Engineer: The binder covers a patch of helices and loop near the target's N-terminus, with leucines and aromatic rings bordered by acidic side chains. The target is a Crp/Fnr family transcriptional regulator from Eubacteriales.

Target sequence: MDENLLKLLELVEKDKVLFQLLRQCPYEILRNFKVRKYKDSRFVLKQGEIYNTFYIVASGYADIYVESEHGKKYLLCTYTKGDYIGELELFSQVGYISRVEARGDVTMLELDRTYFVKWIRMDNNFNEYMIRTLCSNSYRMCANMGQNTLYTLKQRICQYLVGNAGADGKLRFVVSSEILSQKMAVTQRSVNRVLKQLKEQGLIELNKGNIAIKDYDALNRERN

Starting 64-residue minibinder: MEIIKKWIKNEPILATLLILYKETGDPEAAELARKFAKRDPEIEKEMEKELEKIEEELEEEEEE

In silico complex, binder last:
Amino acid sequence: MDENLLKLLELVEKDKVLFQLLRQCPYEILRNFKVRKYKDSRFVLKQGEIYNTFYIVASGYADIYVESEHGKKYLLCTYTKGDYIGELELFSQVGYISRVEARGDVTMLELDRTYFVKWIRMDNNFNEYMIRTLCSNSYRMCANMGQNTLYTLKQRICQYLVGNAGADGKLRFVVSSEILSQKMAVTQRSVNRVLKQLKEQGLIELNKGNIAIKDYDALNRERN
Amino acid sequence: MEIIKKWIKNEPILATLLILYKETGDPEAAELARKFAKRDPEIEKEMEKELEKIEEELEEEEEE
């Protein structure tokens, strides 16, 4: 117990990032941290499982993944000293939205959920630090969602064009960016970006805003 | 009026180290407290004063 507290404060004394995070942490909370070292990538938190510990990375690296329902694993980010894990899930006691894996050796500062919740109520410095980090992460996630929505729009536009083509591969009626905007419930600007991509790929032609299919088979592949 | 009460709100790390030193007598707690106190000359002066007080108290308890 007392050895853990000294070990914690030795790390904090040596590191400005950890000091800024913990500088106003109350005694009641500080004394309940554990300092743990994990070797050889042994630190793992599994997606979907419920954990009751708040983690701060004191040294090393931890990779954050999400697995799709099709089994693909996407690296979202890599955490290092001063980053923390569990704030999204601990308040509601829900399963982790992501998988966390250490990259080699890591040292973690560990705090039981009960003391994490108390800490949030007691420490404005930590709250501000956490709010700023959450805002930054949310901004980045919103930007990524916009990109993924645009690629989904591409698939929907390709499906609409293929679905309205006759046996000869030609559209049965005039299609414009305005019509697509209305059908897809998105802005014309978003539609025009996709149409530009499809034109550059050689899949369609644009004549005064009217769309003509140029390569039906390639367009059909893009809708999947 | 103990300095620990003052620092528990404003300098909780310093207060924590003083409490730990007082409870355990561990010289590593005192040394670490000095390192944190070096950030401010007035804090450093006050820390040395408080560490000396605690050391005297620990010596008196051992004699009993």

Analyst: Every structure and binding outcome here is computed, not measured.

Engineer: Take these binder substitutions: I to A at position 8, T to Y at 16 and K to F at 22. Gain, loss or neutral?

Analyst: A predicted loss. In the binder's second helix, T16 rests against target L5, Y27 and L30; tyrosine trades L30 for L9. Binder N10 also loses its backbone hydrogen bond to target Q24, perhaps because the ring needs more room. Positions 8 and 22 make no lasting contact either way.

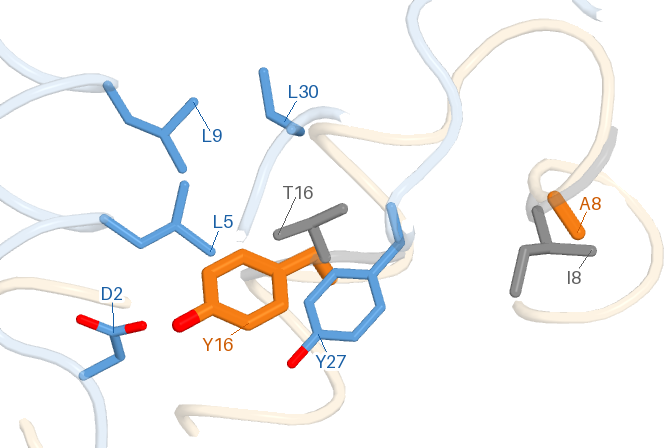
T to Y at 16 and I to A at 8 with target L5, L9, Y27 and L30, showing old side chains gray, new ones orange and target residues blue. In every panel, a dashed line is a polar contact in that particular model; the text counts only contacts that most of the models share.

Engineer: Would I to R at position 13, L to M at 17, E to Q at 28 and K to L at 35 make a stronger or weaker candidate?

Analyst: Far weaker, the prediction suggests, with no reliable placement. In the running best, binder I13 and L17 share target L9, and I13 also meets F19 and R23. Arginine may suit that largely oily pocket poorly.

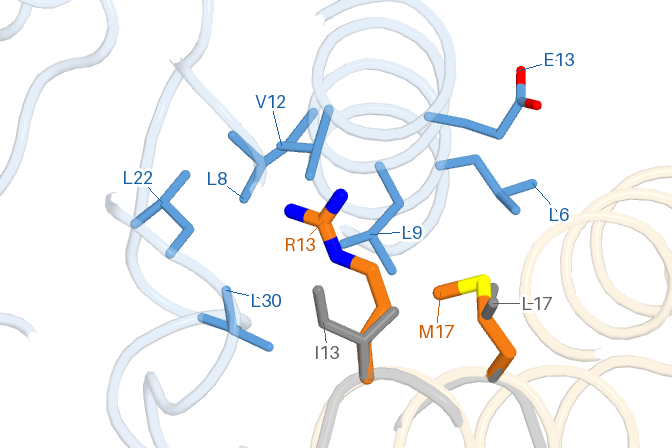
I to R at 13 and L to M at 17, overlaid on the earlier pose, near target L9, V12 and L22.

Engineer: Is predicted binding poorer with P to I at position 12, I to E at 19, F to Y at 36 and R to K at 39?

Analyst: Yes, much poorer, and the docking is uncertain. All four original residues touch the target: P12 at Q24 and C25, I19 at Y27, and F36 and R39 around F19. No single culprit can be identified.

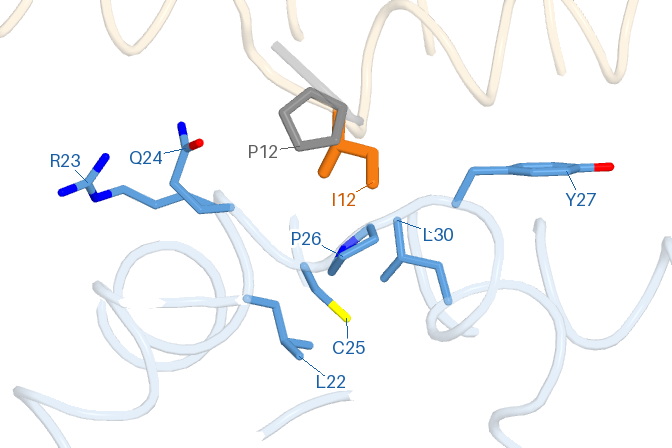
P to I at 12, overlaid on the earlier pose, near target Q24, C25 and P26.

Engineer: Characterise P to K at position 12, L to S at 17, I to Y at 19 and L to P at 32.

Analyst: Very unfavourable in the model, with no dependable binding arrangement. Serine shortens the side chain covering target L9, and proline may disrupt the binder's third helix, where L32 meets target L9, E10 and E13.

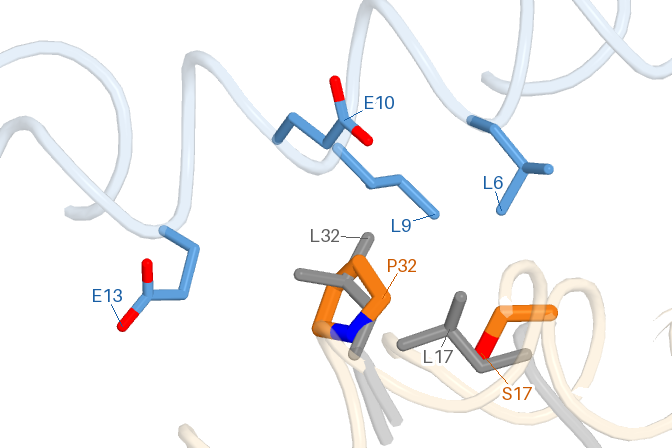
L to P at 32 and L to S at 17, overlaid on the earlier pose, near target L9, E10 and E13.

Engineer: Predict complex formation with K to E at position 5, N to T at 10, T to A at 16 and E to R at 28.

Analyst: It is predicted to be favoured, making this the running best. Binder E28 sits near the like-charged target E10, whereas arginine forms a salt bridge with E3 and leans on L6. That plausibly helps, though it is not isolated. Binder A16 retains only target Y27, T10 preserves the bond to Q24, and position 5 stays clear.

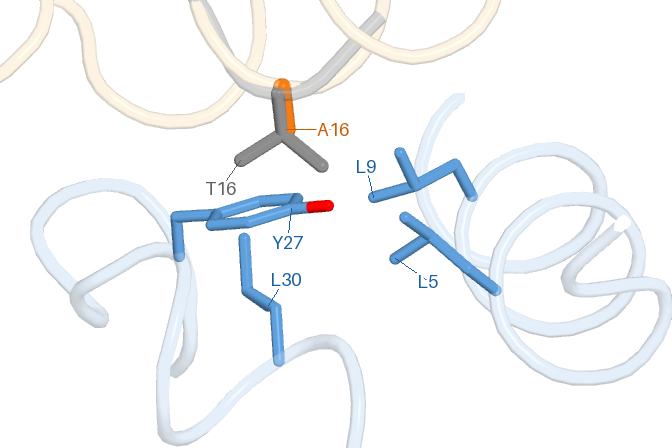
T to A at 16 with target L5, L9, Y27 and L30.

Engineer: Will the target be bound less tightly after E to I at position 23, R to M at 28, F to Y at 36 and R to L at 39?

Analyst: Yes, far less tightly, by prediction. Methionine keeps target L6 but cannot pair with E3. Binder Y36 hydrogen-bonds to the backbone of target L9 and E13, yet gives up packing against L9 and V12. Binder L39 still meets target F19, and I23 only grazes D2.

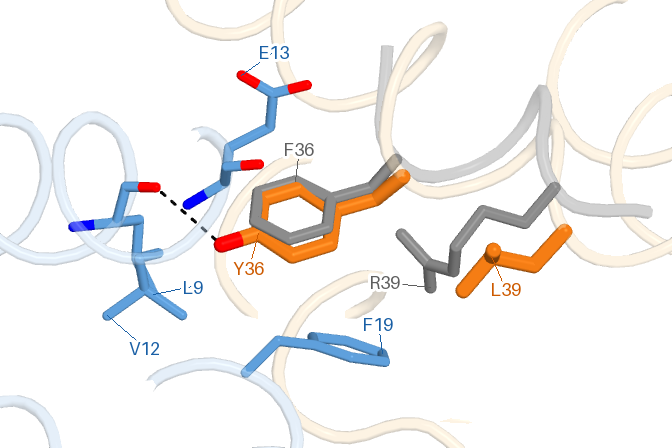
F to Y at 36 and R to L at 39 with target L9, V12, E13 and F19.

Engineer: Gain, loss or neutral for P to M at position 12, I to Y at 13, F to K at 36 and R to I at 39?

Analyst: A large predicted loss, without a trustworthy pose. Binder I13 and F36 both cover target L9 and F19, so added bulk at one and charge at the other may spoil that shared hydrophobic patch.

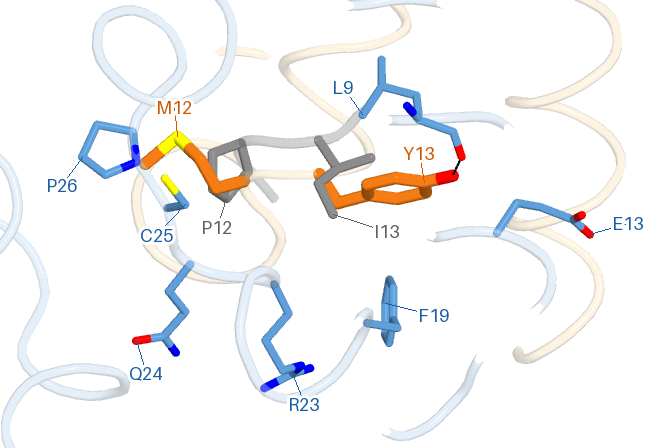
I to Y at 13 and P to M at 12 with target L9, F19, Q24 and C25.

Engineer: Stronger or weaker with I to Q at position 13, E to Q at 23, R to E at 28 and L to I at 32?

Analyst: Much weaker, as modelled, and the binder shifts. Its E28 loses the bridge to target E3 and again approaches E10, probably a repulsion. Binder I32 trades target L9 for L6, while Q13 keeps its packing and adds a hydrogen bond to the target's L22 backbone.

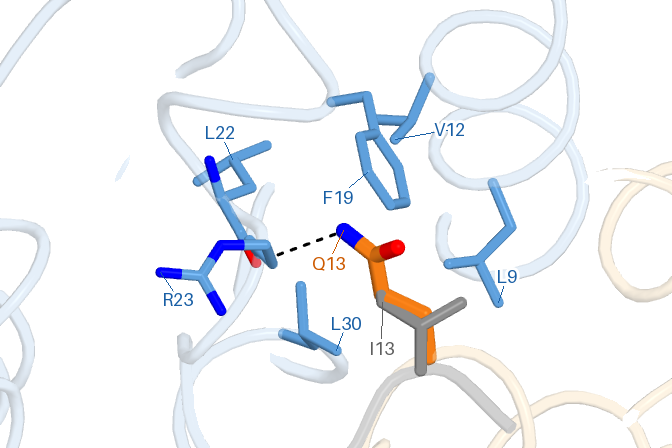
I to Q at 13 with target L9, F19 and L22.

Engineer: Does expected binding fall with L to F at position 20, A to E at 29, L to F at 32 and R to K at 39?

Analyst: Yes, sharply. Binder F20 leaves target L6 for Y27, F32 trades E13 for L6, and E29 reaches M1. Despite new polar contacts, the Q24 bond goes, and binder I13 and L17 release target L9. The larger side chains may unseat the helices.

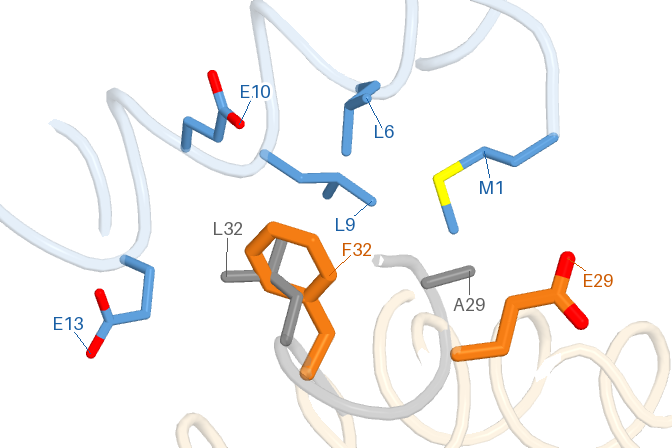
L to F at 32 and A to E at 29 with target M1, L6, L9 and E10.

Engineer: Characterise P to A at position 12, R to Q at 28, L to T at 32 and F to D at 36.

Analyst: Binding is predicted to suffer badly, and no clear pose emerges. Glutamine removes the charge that pairs with target E3, while aspartate would put an acid beside target E13 and the nonpolar V12 and F19.

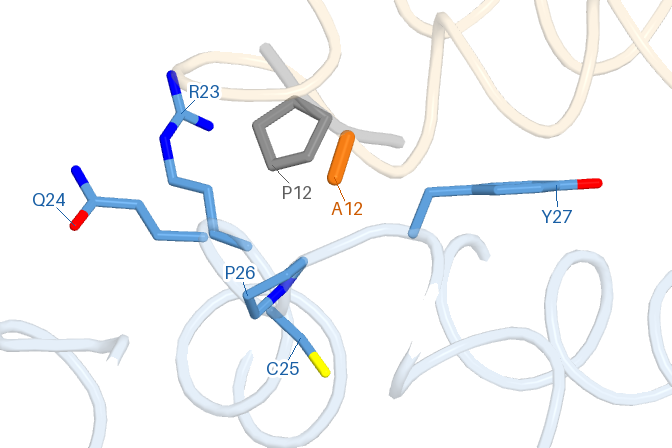
P to A at 12 with target Q24, C25 and P26.

Engineer: Predict the outcome of I to A at position 19, E to D at 23, K to R at 35 and F to Q at 36.

Analyst: Complex formation is predicted to be disfavoured. Binder R35 gains a salt bridge with target E13, but Q36 keeps only F19, and A19 scarcely reaches Y27. The lost packing seems to outweigh the charge pair.

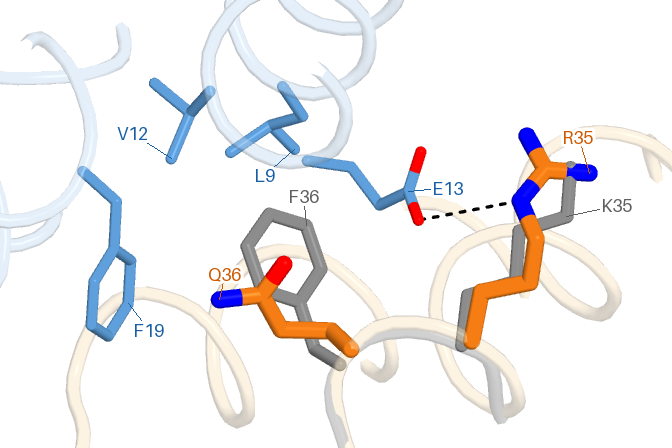
F to Q at 36 and K to R at 35 with target L9, V12, E13 and F19.

Engineer: Will binding loosen after M to S at position 1, L to I at 20, D to N at 26 and E to Q at 44?

Analyst: No, it is predicted to tighten, and this becomes the running best. Binder L20 meets just target L6, while isoleucine spans D2, L5 and L6, suggesting a better fit. Binder R28 now also bridges to target E10. Positions 1 and 44 stay clear and 26 only brushes target L6, though removing acids may help near this acidic surface.

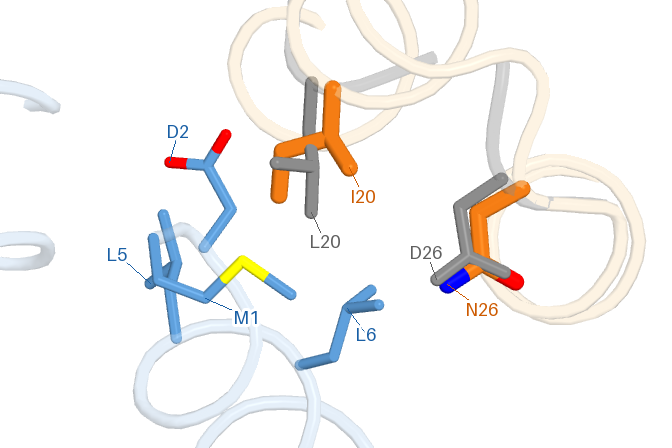
L to I at 20 and D to N at 26 with target D2, L5 and L6.

Engineer: Gain, loss or neutral for K to H at position 9, A to F at 29, L to W at 32 and F to V at 36?

Analyst: A large predicted loss. Binder F29 and W32 press on target L6, and W32 hydrogen-bonds to E13, but V36 holds only F19. Binder I20 loses target D2 and L6, and the Q24 bond disappears, possibly through crowding.

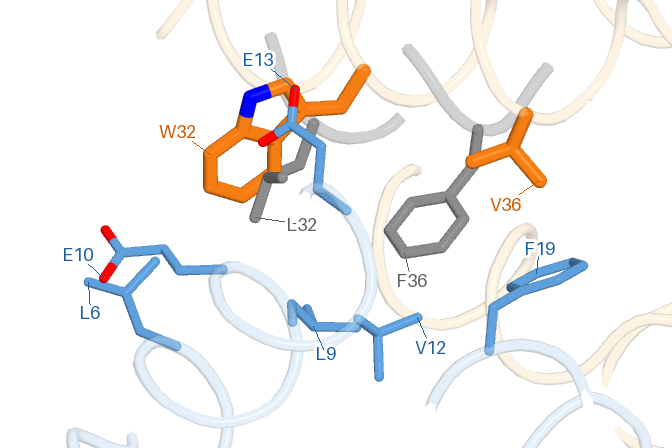
L to W at 32 and F to V at 36 with target L6, L9, E13 and F19.

Engineer: Stronger or weaker with I to L at position 8, E to N at 23 and L to V at 32?

Analyst: Stronger, the prediction says, so it becomes the running best. Binder L8 newly reaches target Y27, and N23 removes a like charge beside D2. Binder V32 keeps only target E13 and F36 loses L9, but T24 and A29 settle onto target D2 and L6. Which substitution helps is unresolved.

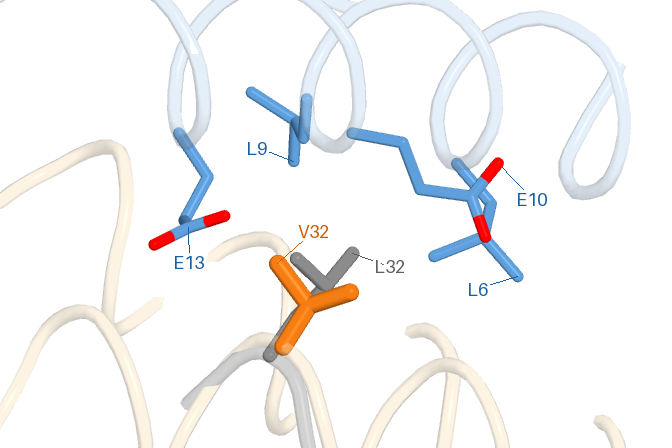
L to V at 32 with target L6, L9, E10 and E13.

Engineer: Is predicted binding poorer with T to N at position 10, A to G at 16, I to T at 20 and K to Q at 35?

Analyst: Yes. Binder G16 and T20 only skim the target around Y27, L5 and L6, and R28 loses its bridge to E3. Binder N10 and Q35 preserve their contacts, so underfilling along the second helix is a plausible cause.

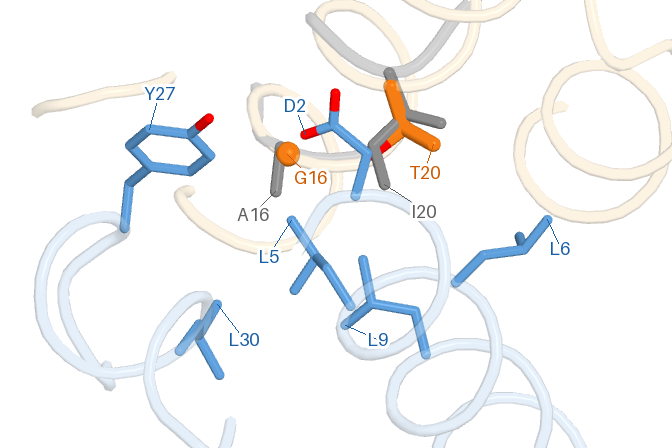
I to T at 20 and A to G at 16 with target D2, L5, L6 and Y27.

Engineer: Characterise L to Y at position 8, A to Y at 16, T to V at 24 and V to A at 32.

Analyst: Strongly unfavourable in the prediction. Binder Y16 hydrogen-bonds to the backbone of target C25 and Y27, but positions 8, 24 and 32 disengage. Binder P12 loses target C25 and P26, and I19 loses Y27, suggesting that the ring displaces its neighbours.

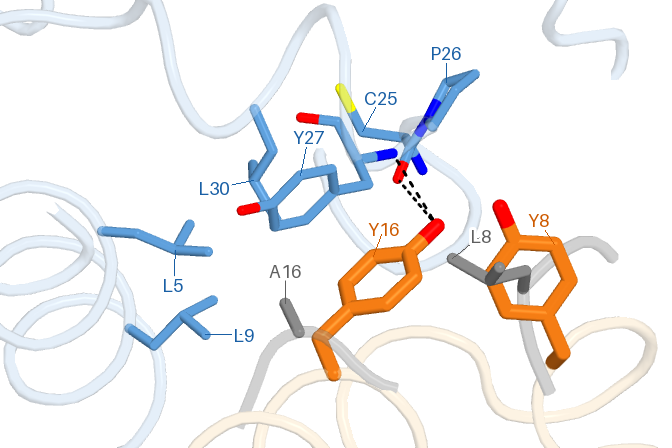
A to Y at 16 and L to Y at 8 with target C25, P26, Y27 and L30.

Engineer: Predict the outcome of K to E at position 9, I to A at 19, T to Y at 24 and R to Q at 39.

Analyst: Complex formation is predicted to be heavily disfavoured. Binder A19 and Q39 let go of target Y27 and F19, probably being too short to cover those rings. Binder Y24 still meets target D2, but A29 leaves L6.

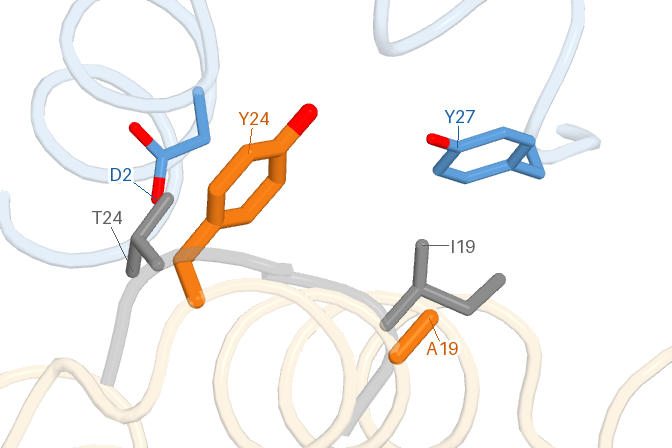
T to Y at 24 and I to A at 19 with target D2 and Y27.

Engineer: Will binding loosen after L to F at position 17, R to E at 28 and F to Y at 36?

Analyst: Yes, greatly, according to the model. Binder E28 forfeits the bridges to target E3 and E10 and sets acid beside acid. Binder F17 keeps target L9, but Y36 loses V12 and I13 loses F19.

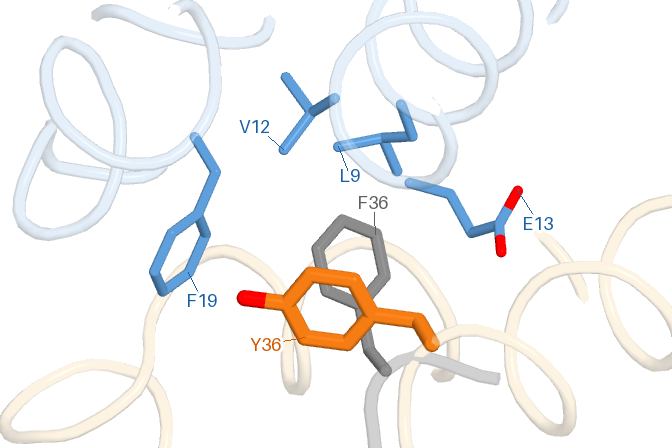
F to Y at 36 with target L9, V12, E13 and F19.

Engineer: Which design is best overall, and what does this target want?

Analyst: The one completed by L8, N23 and V32, which has a confidently modelled interface and is predicted to bind far better than the start.

Its sequence: SEIIEKWLKTEPILAALLIIYKNTGNPRAAEVARKFAKRDPEIQKEMEKELEKIEEELEEEEEE

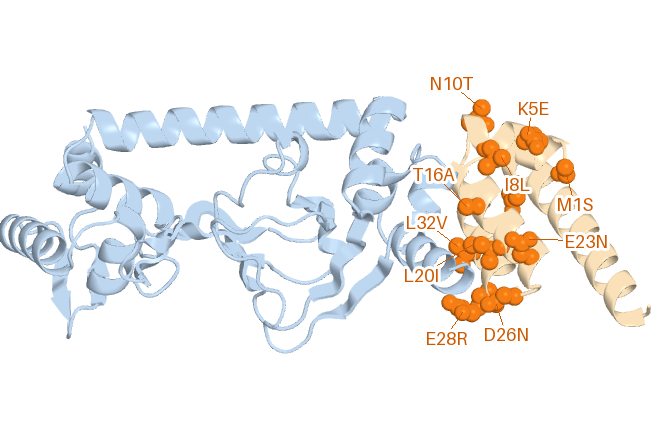
The final complex, target pale blue and binder pale orange, with side chains that differ from the start as orange spheres.

Analyst: With substitutions always grouped, individual preferences remain inferences. The predictions favour binder I13, L17 and F36 over the hydrophobic patch of target L9, V12 and F19, with R39 alongside. They favour binder L8, A16 and I19 around target Y27, I20 against L5 and L6, and T10 and P12 at the Q24 loop. Near the target's acids, they favour arginine at binder position 28 and a neutral residue at 23.

They disfavour an acid at binder position 28, aromatic bulk at 16, 20 or 32, trimming I19, and replacing P12, I13 or F36. New hydrogen bonds do not appear to repay lost packing.